# Minibinder mutants against TonB

The target is the protein TonB.

Target sequence: MKRNLPLIILLSSLVMGCTQHKTDMPRQLVKALPQYPAYAAANYIKGRVDVKFDIGADGTVTRIEFIRSEPHHLFDEQVVKAMAKWRFEKDRPCKGVKKTFIFSPSAP

Starting binder sequence: QVVEEEEGEYSFASFSFPVGGRRRYLLFPVRPGESFREVLRRIRERVEREGRSARNSLVRFYRDPALLAQ

Predicted complex (target, then binder):
Amino acid sequence: MKRNLPLIILLSSLVMGCTQHKTDMPRQLVKALPQYPAYAAANYIKGRVDVKFDIGADGTVTRIEFIRSEPHHLFDEQVVKAMAKWRFEKDRPCKGVKKTFIFSPSAP
Amino acid sequence: QVVEEEEGEYSFASFSFPVGGRRRYLLFPVRPGESFREVLRRIRERVEREGRSARNSLVRFYRDPALLAQ
Repeated sequence: MKRNLPLIILLSSLVMGCTQHKTDMPRQLVKALPQYPAYAAANYIKGRVDVKFDIGADGTVTRIEFIRSEPHHLFDEQVVKAMAKWRFEKDRPCKGVKKTFIFSPSAP
Repeated sequence: QVVEEEEGEYSFASFSFPVGGRRRYLLFPVRPGESFREVLRRIRERVEREGRSARNSLVRFYRDPALLAQ
């Protein structure tokens, strides 16, 4: 690991990320990464959030279902805020897409 | 003031509710010029269309300048 702040997001993409194999998955046009909550960063609290989400025909995320959230609730708001900024190809709605976010503090 | 501080620069709203010990969110981007009341109407209509109870539900509005630029 060579990058301090991006460490959080790399882990969410590489280690615990679910790969969607549906042939109709729209391409993601805009990504946004969750911010580490201030309380969690200050106290070196790690976390994991597993979601299923829906993509609407307008290319936005329309629904998020939290499957796993550890610690309970702590990271959820940042995940919601980030996913609200995501944009996908229009006219290719998709339901039940899986995503895992790993929150790991930078080296203290 | 409960949640009616001002019809300001909200980026999106969420409606969340429990499902079997988990929480599910519906997201509603705020449209240009859309009032607080108009967003609430869209939420209510979707909730009614999907047959959901408002019990233990939560509506939140989020202020995020980056989302206003979309």

All structures and outcomes below are computed predictions, and none is confirmed by experiment.

## 1. L27P

When L27P is introduced, the predicted complex is weaker. L27, in the binder's second strand, rests against target V61, T62, I64 and A84 and hydrogen-bonds with T62, backbone to backbone. The mutant cannot be placed reliably, probably because proline lacks the amide hydrogen used in strand pairing and loses leucine's packing.

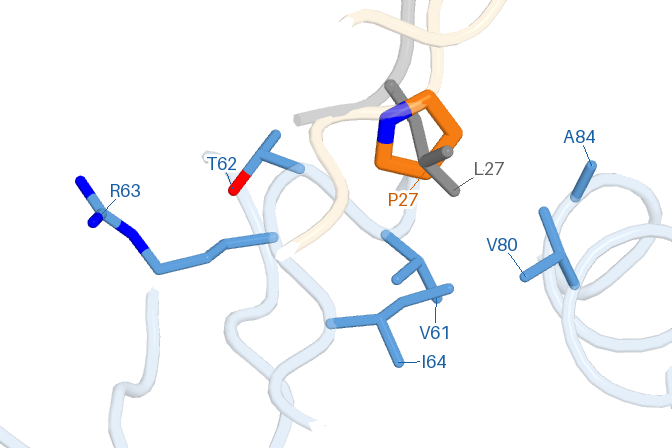
L27P near target V61, T62, I64 and A84, with the old side chain gray, the new one orange and target residues blue. The close-ups each come from a single predicted structure, whose polar contacts are dashed; some don't hold up in repeat predictions, and the text doesn't count them.

## 2. R46E and L67F

The modelled complex bearing R46E and L67F is about as tight as with the parent sequence. In the binder's first helix, R46E gives up a hydrogen bond to the target T62 backbone but removes a positive charge near target R63. Loop residue F67 gains contact with target K85. These changes may cancel, or each may be small.

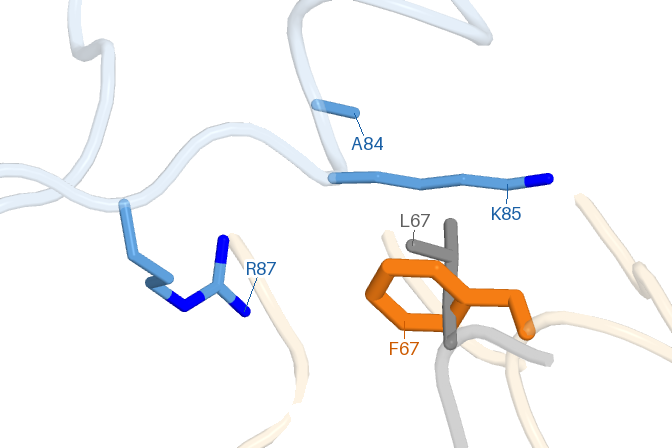
L67F near target A84, K85 and R87.

## 3. R24H

R24H, compared with the parent sequence, is predicted to enhance affinity greatly. Binder R24, in the second strand, forms a salt bridge with target E65 but lies against the like-charged target R63. Histidine still touches E65 and hydrogen-bonds to R63, so relief from repulsion seems to outweigh the lost bridge. R24H is carried forward.

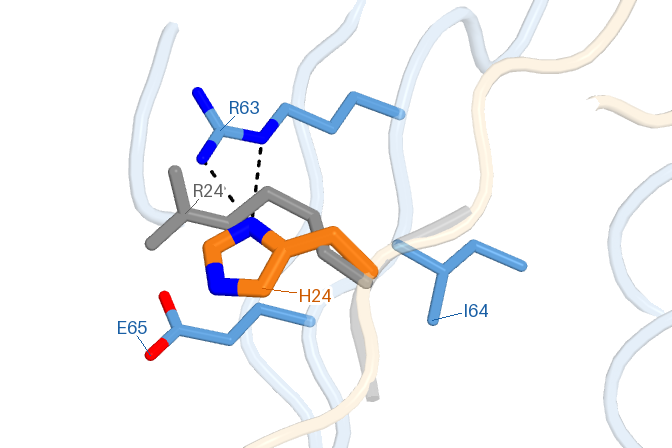
R24H near target R63, I64 and E65.

## 4. H24R and D64E

All told, the mutant with H24R and D64E is expected to bind more weakly. Arginine returns beside target R63, the loop salt bridge from binder position 64 moves from target K85 to K81, and binder R22 loses its bridge to target E65. Given mutant 3, renewed repulsion is the likelier cause.

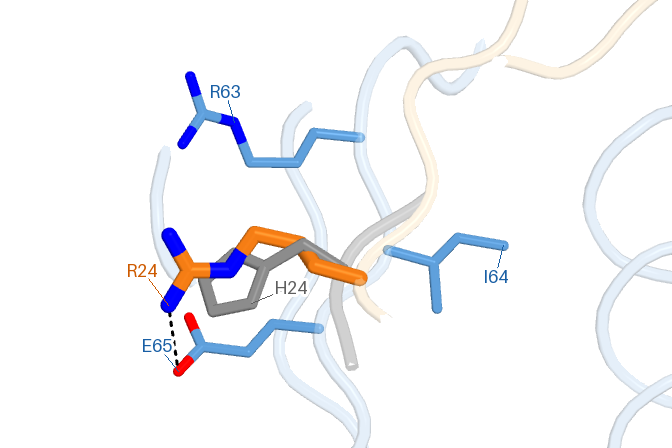
H24R near target R63, I64 and E65.

## 5. F12D and R60K

Should F12D and R60K be made, predicted recognition deteriorates sharply, with no dependable binding arrangement. In the parent sequence, first-strand F12 covers V80, K81 and A84 on the target helix, and third-strand R60 pairs with target E77. Aspartate on that largely nonpolar patch looks more disruptive than the charge-preserving lysine, although neither is tested alone.

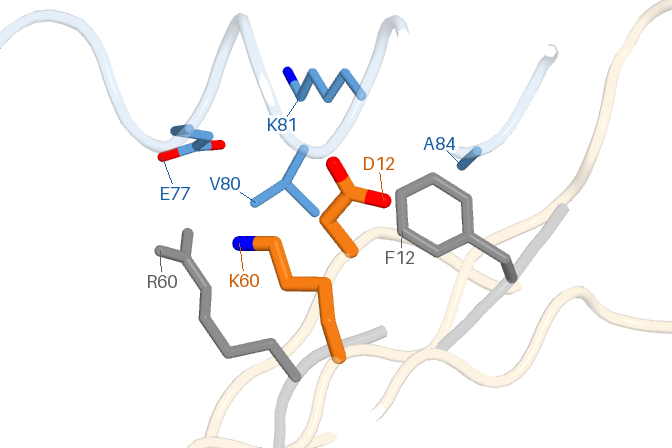
F12D and R60K laid onto the parent's pose, near target E77, V80, K81 and A84.

## 6. Y25R and L27K

For Y25R with L27K, the computed effect on binding is strongly unfavorable. Binder Y25 normally lies against target F66 and V80, and L27 against target V61, I64 and A84. Charged side chains presumably suit this hydrophobic surface poorly, and the mutant has no reliable placement.

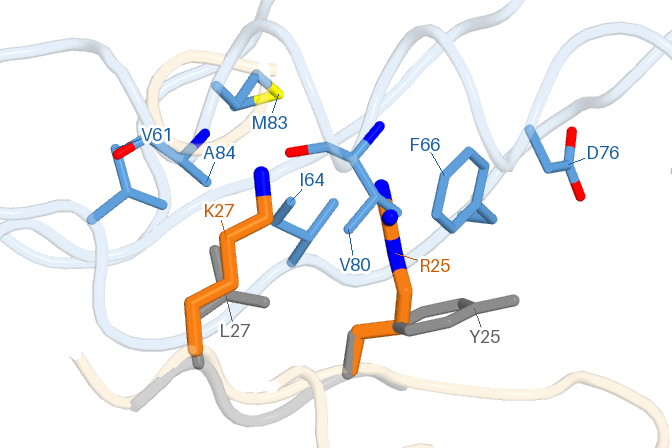
Y25R and L27K laid onto the parent's pose, near target V61, I64, F66, V80 and A84.

## 7. R22D and Y25F

When R22D and Y25F are introduced, the predicted complex is much weaker. Binder F25 keeps the tyrosine's contacts. Earlier in the same strand, D22 loses arginine's salt bridge to target E65 and only grazes the target, while binder R23 loses its backbone bond to target F66. The charge reversal probably loosens this end of the strand.

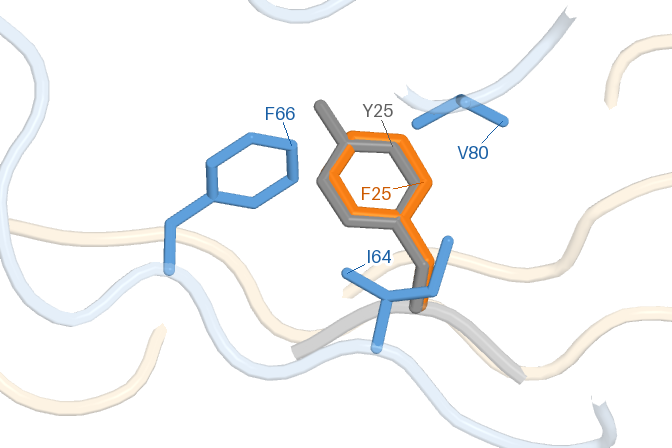
Y25F near target I64, F66 and V80.

## 8. R60P

The modelled complex bearing R60P is far looser than with the parent sequence. The salt bridge to target E77 disappears, as does the one between binder D64 and target K85. Besides removing a charge, proline may distort the third strand.

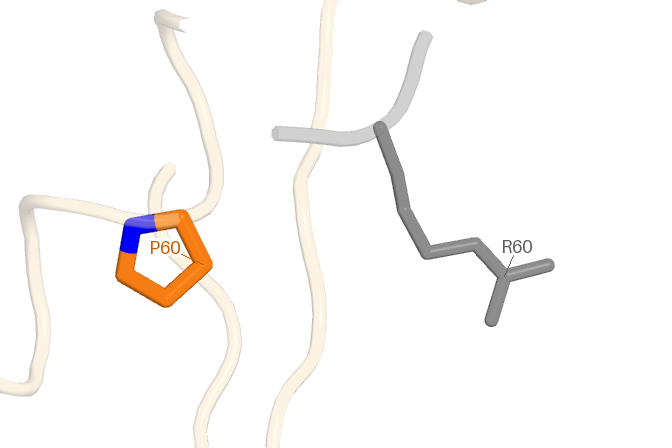
R60P, with the parent binder laid onto the mutant's pose.

## 9. P32E and V39A

P32E and V39A together are predicted to reduce affinity greatly. Neither binder position, 32 in a loop or 39 in the first helix, touches the target consistently before or after, so contacts do not explain the result. A less stable binder fold is one possibility.

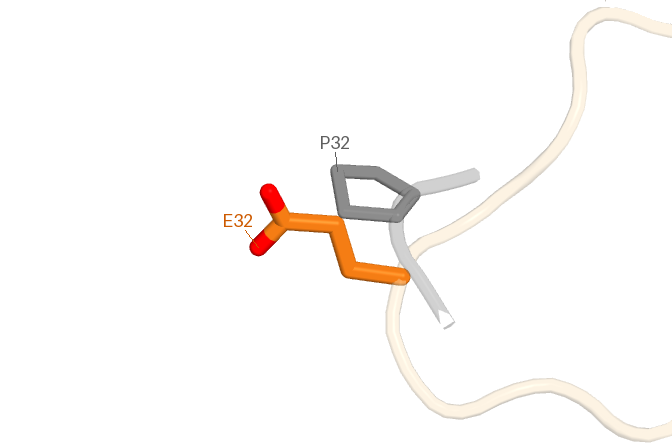
P32E, with no target residue close enough to draw.

## 10. R23G

Overall, the R23G mutant is expected to bind more weakly. Its backbone bond to target F66 survives, but neighboring binder R22 shifts from target E65 to F66 and loses its salt bridge. Glycine's flexibility may leave the second strand less well ordered.

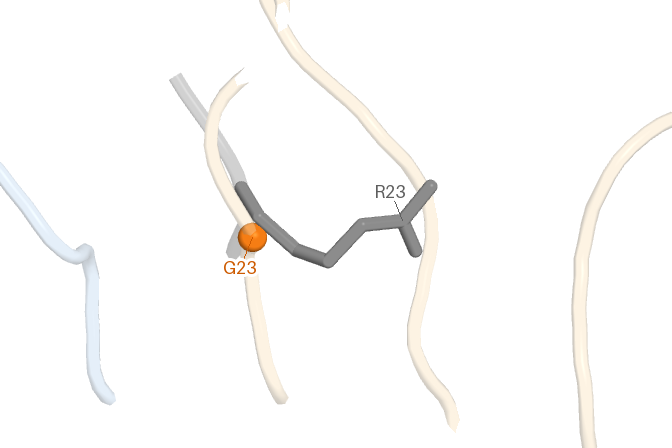
R23G, shown without target residues because none is close enough.

## 11. D64W

Should D64W be made, predicted recognition stays about the same. This binder loop position exchanges a salt bridge with target K85 for packing against A84 and K85, apparently an even trade. The parent sequence keeps D64.

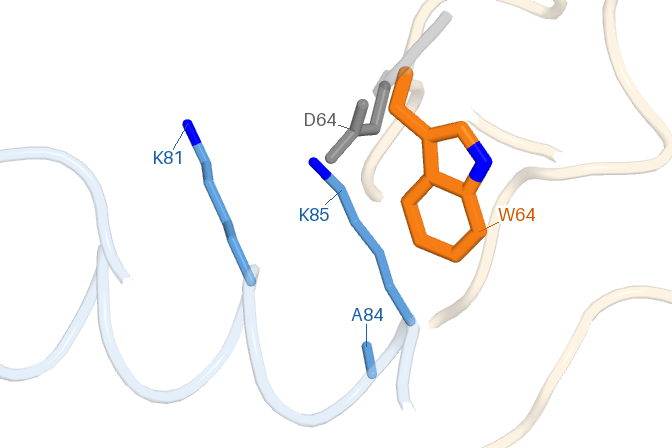
D64W near target K81, A84 and K85.

## 12. Y25F and P29Q

For Y25F with P29Q, the computed effect on binding is favorable. Binder F25 retains the backbone bond to target I64 and the packing against F66 and V80. Second-strand Q29 still touches target T60 and adds hydrogen bonds to target R87 and the A84 backbone.

Elsewhere, binder R23 gains contact with target H73 and a salt bridge to D76, and binder Y62 hydrogen-bonds to target E77. The new polar contacts may explain the gain, but neither mutation is isolated. Both are carried forward.

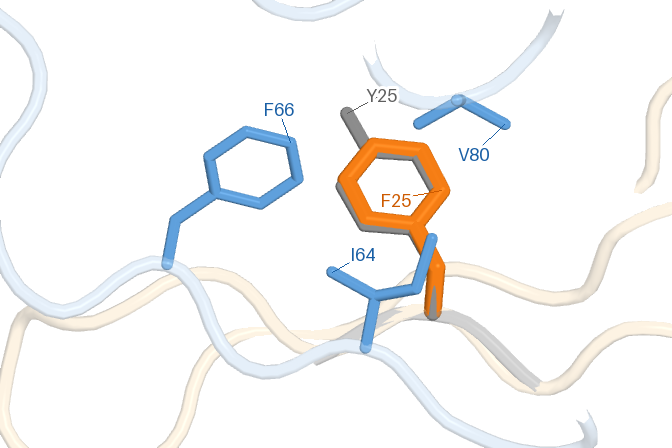
Y25F near target I64, F66 and V80.

## 13. F25Q

When F25Q is introduced, the predicted complex is much weaker. Glutamine keeps the backbone bond to target I64 and still touches F66, but loses V80. Binder R23 also lets go of target H73 and D76. An aromatic ring seems better suited than a polar amide to spanning the nonpolar surface between the target's strand and helix.

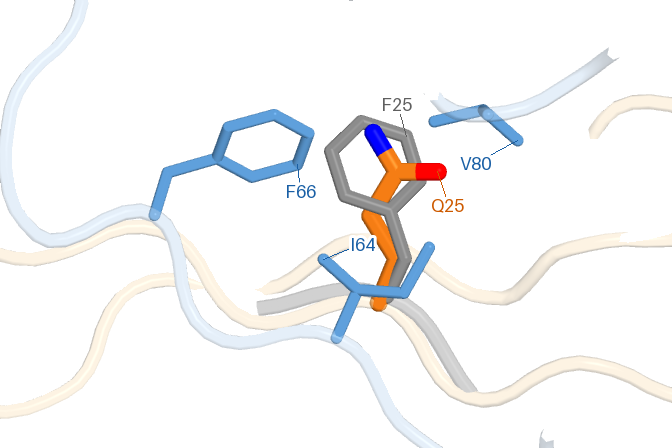
F25Q near target I64, F66 and V80.

## 14. H24V and R52I

The modelled complex bearing H24V and R52I is tighter than with the parent sequence. Valine, which favors strands, gives up histidine's hydrogen bond and nestles against target R63 and E65. In a binder loop, R52I removes another positive charge near R63. Either could account for the gain, which comes although binder R23 loses target H73 and D76, and binder Y62 its bond to target E77. Both mutations are carried forward.

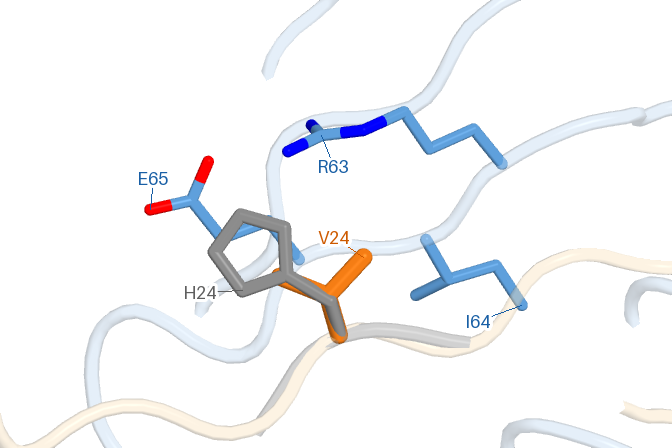
H24V near target R63, I64 and E65.

## 15. V24R and Q29L

V24R and Q29L, compared with the parent sequence, are predicted to reduce affinity greatly. Arginine again meets target R63, while leucine touches target T60 but cannot replace glutamine's hydrogen bonds to target A84 and R87. New salt bridges, from binder R24 to target E65 and binder E50 to target R63, evidently do not compensate. Mutants 3 and 4 suggest that arginine contributes to the loss.

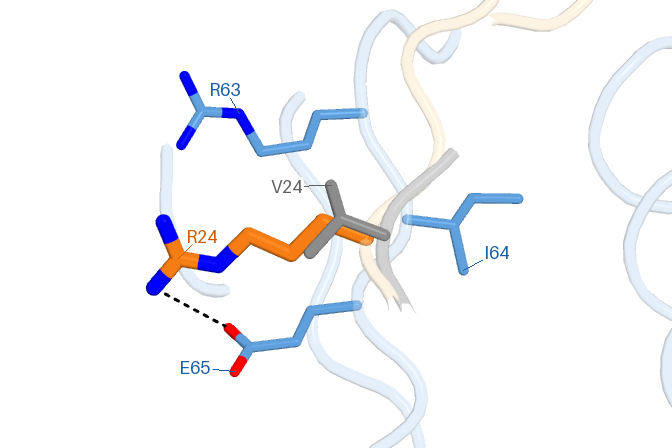
V24R near target R63, I64 and E65.

## 16. V24W and Q29Y

All told, the mutant with V24W and Q29Y is expected to bind far more weakly. Binder W24 keeps valine's partners, while Y29 hydrogen-bonds to the target V61 backbone instead of A84 and R87. Binder F12 loses target K81, and binder R46 loses target T62, suggesting that one or both bulky rings nudge the binder out of place.

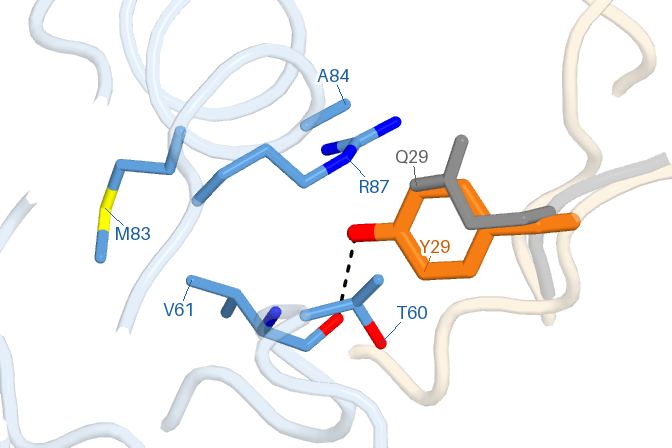
Q29Y near target T60, V61, A84 and R87.

## 17. L67F

Should L67F be made, predicted recognition continues essentially unaltered. Binder L67 touches target K85, whereas phenylalanine here finds no lasting partner. This loop contact appears to matter little, and L67 stays.

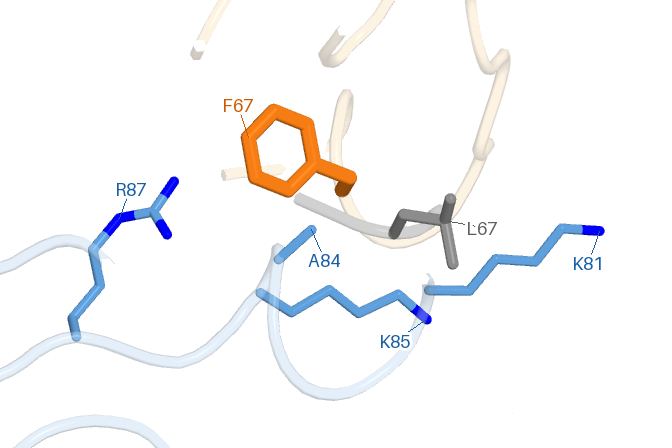
L67F near target K81, A84, K85 and R87.

## 18. Q29M and S57A

For Q29M with S57A, the computed effect on binding is roughly neutral. Methionine loses glutamine's hydrogen bonds but lies against target T60 and A84, and binder loop position 57 makes no persistent contact either way. Packing by a flexible side chain may substitute for those bonds. Neither mutation is kept.

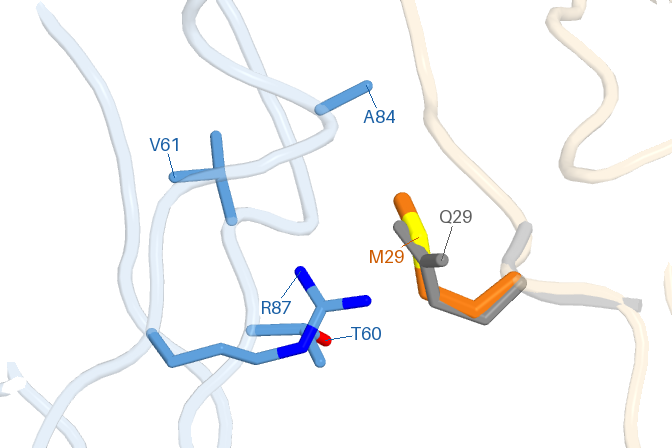
Q29M near target T60, V61, A84 and R87.

## Final design

The best design overall is mutant 14, which carries R24V, Y25F, P29Q and R52I relative to the start and is predicted to bind far more strongly.

Final binder sequence: QVVEEEEGEYSFASFSFPVGGRRVFLLFQVRPGESFREVLRRIRERVEREGISARNSLVRFYRDPALLAQ

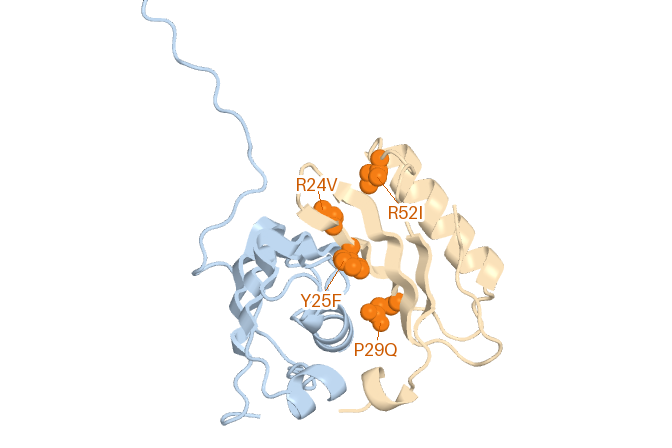
The final complex, with TonB pale blue, the binder pale orange and side chains that differ from the start as orange spheres.

## What TonB wants from a binder

The predictions favor a binder strand whose positions 23, 25 and 27 pair with the backbone of target F66, I64 and T62. Hydrophobic binder residues F12, F25 and L27 cover the adjoining surface, including target V80 and A84. Binder R22 and R60 supply positive partners for target E65 and E77.

Near target R63, the predictions favor uncharged side chains: valine or histidine at binder position 24, and possibly isoleucine at 52. Binder position 29 suits glutamine and appears to tolerate methionine, while loop positions 64 and 67 seem permissive.

The predictions argue against arginine at binder position 24, proline at 27 or 60, glycine at 23 and glutamine at 25. Less certainly, because the evidence comes from paired mutations, they also disfavor charges at 12, 25 and 27, aspartate at 22, bulky rings at 24 and 29, and changing P32 and V39 away from the interface.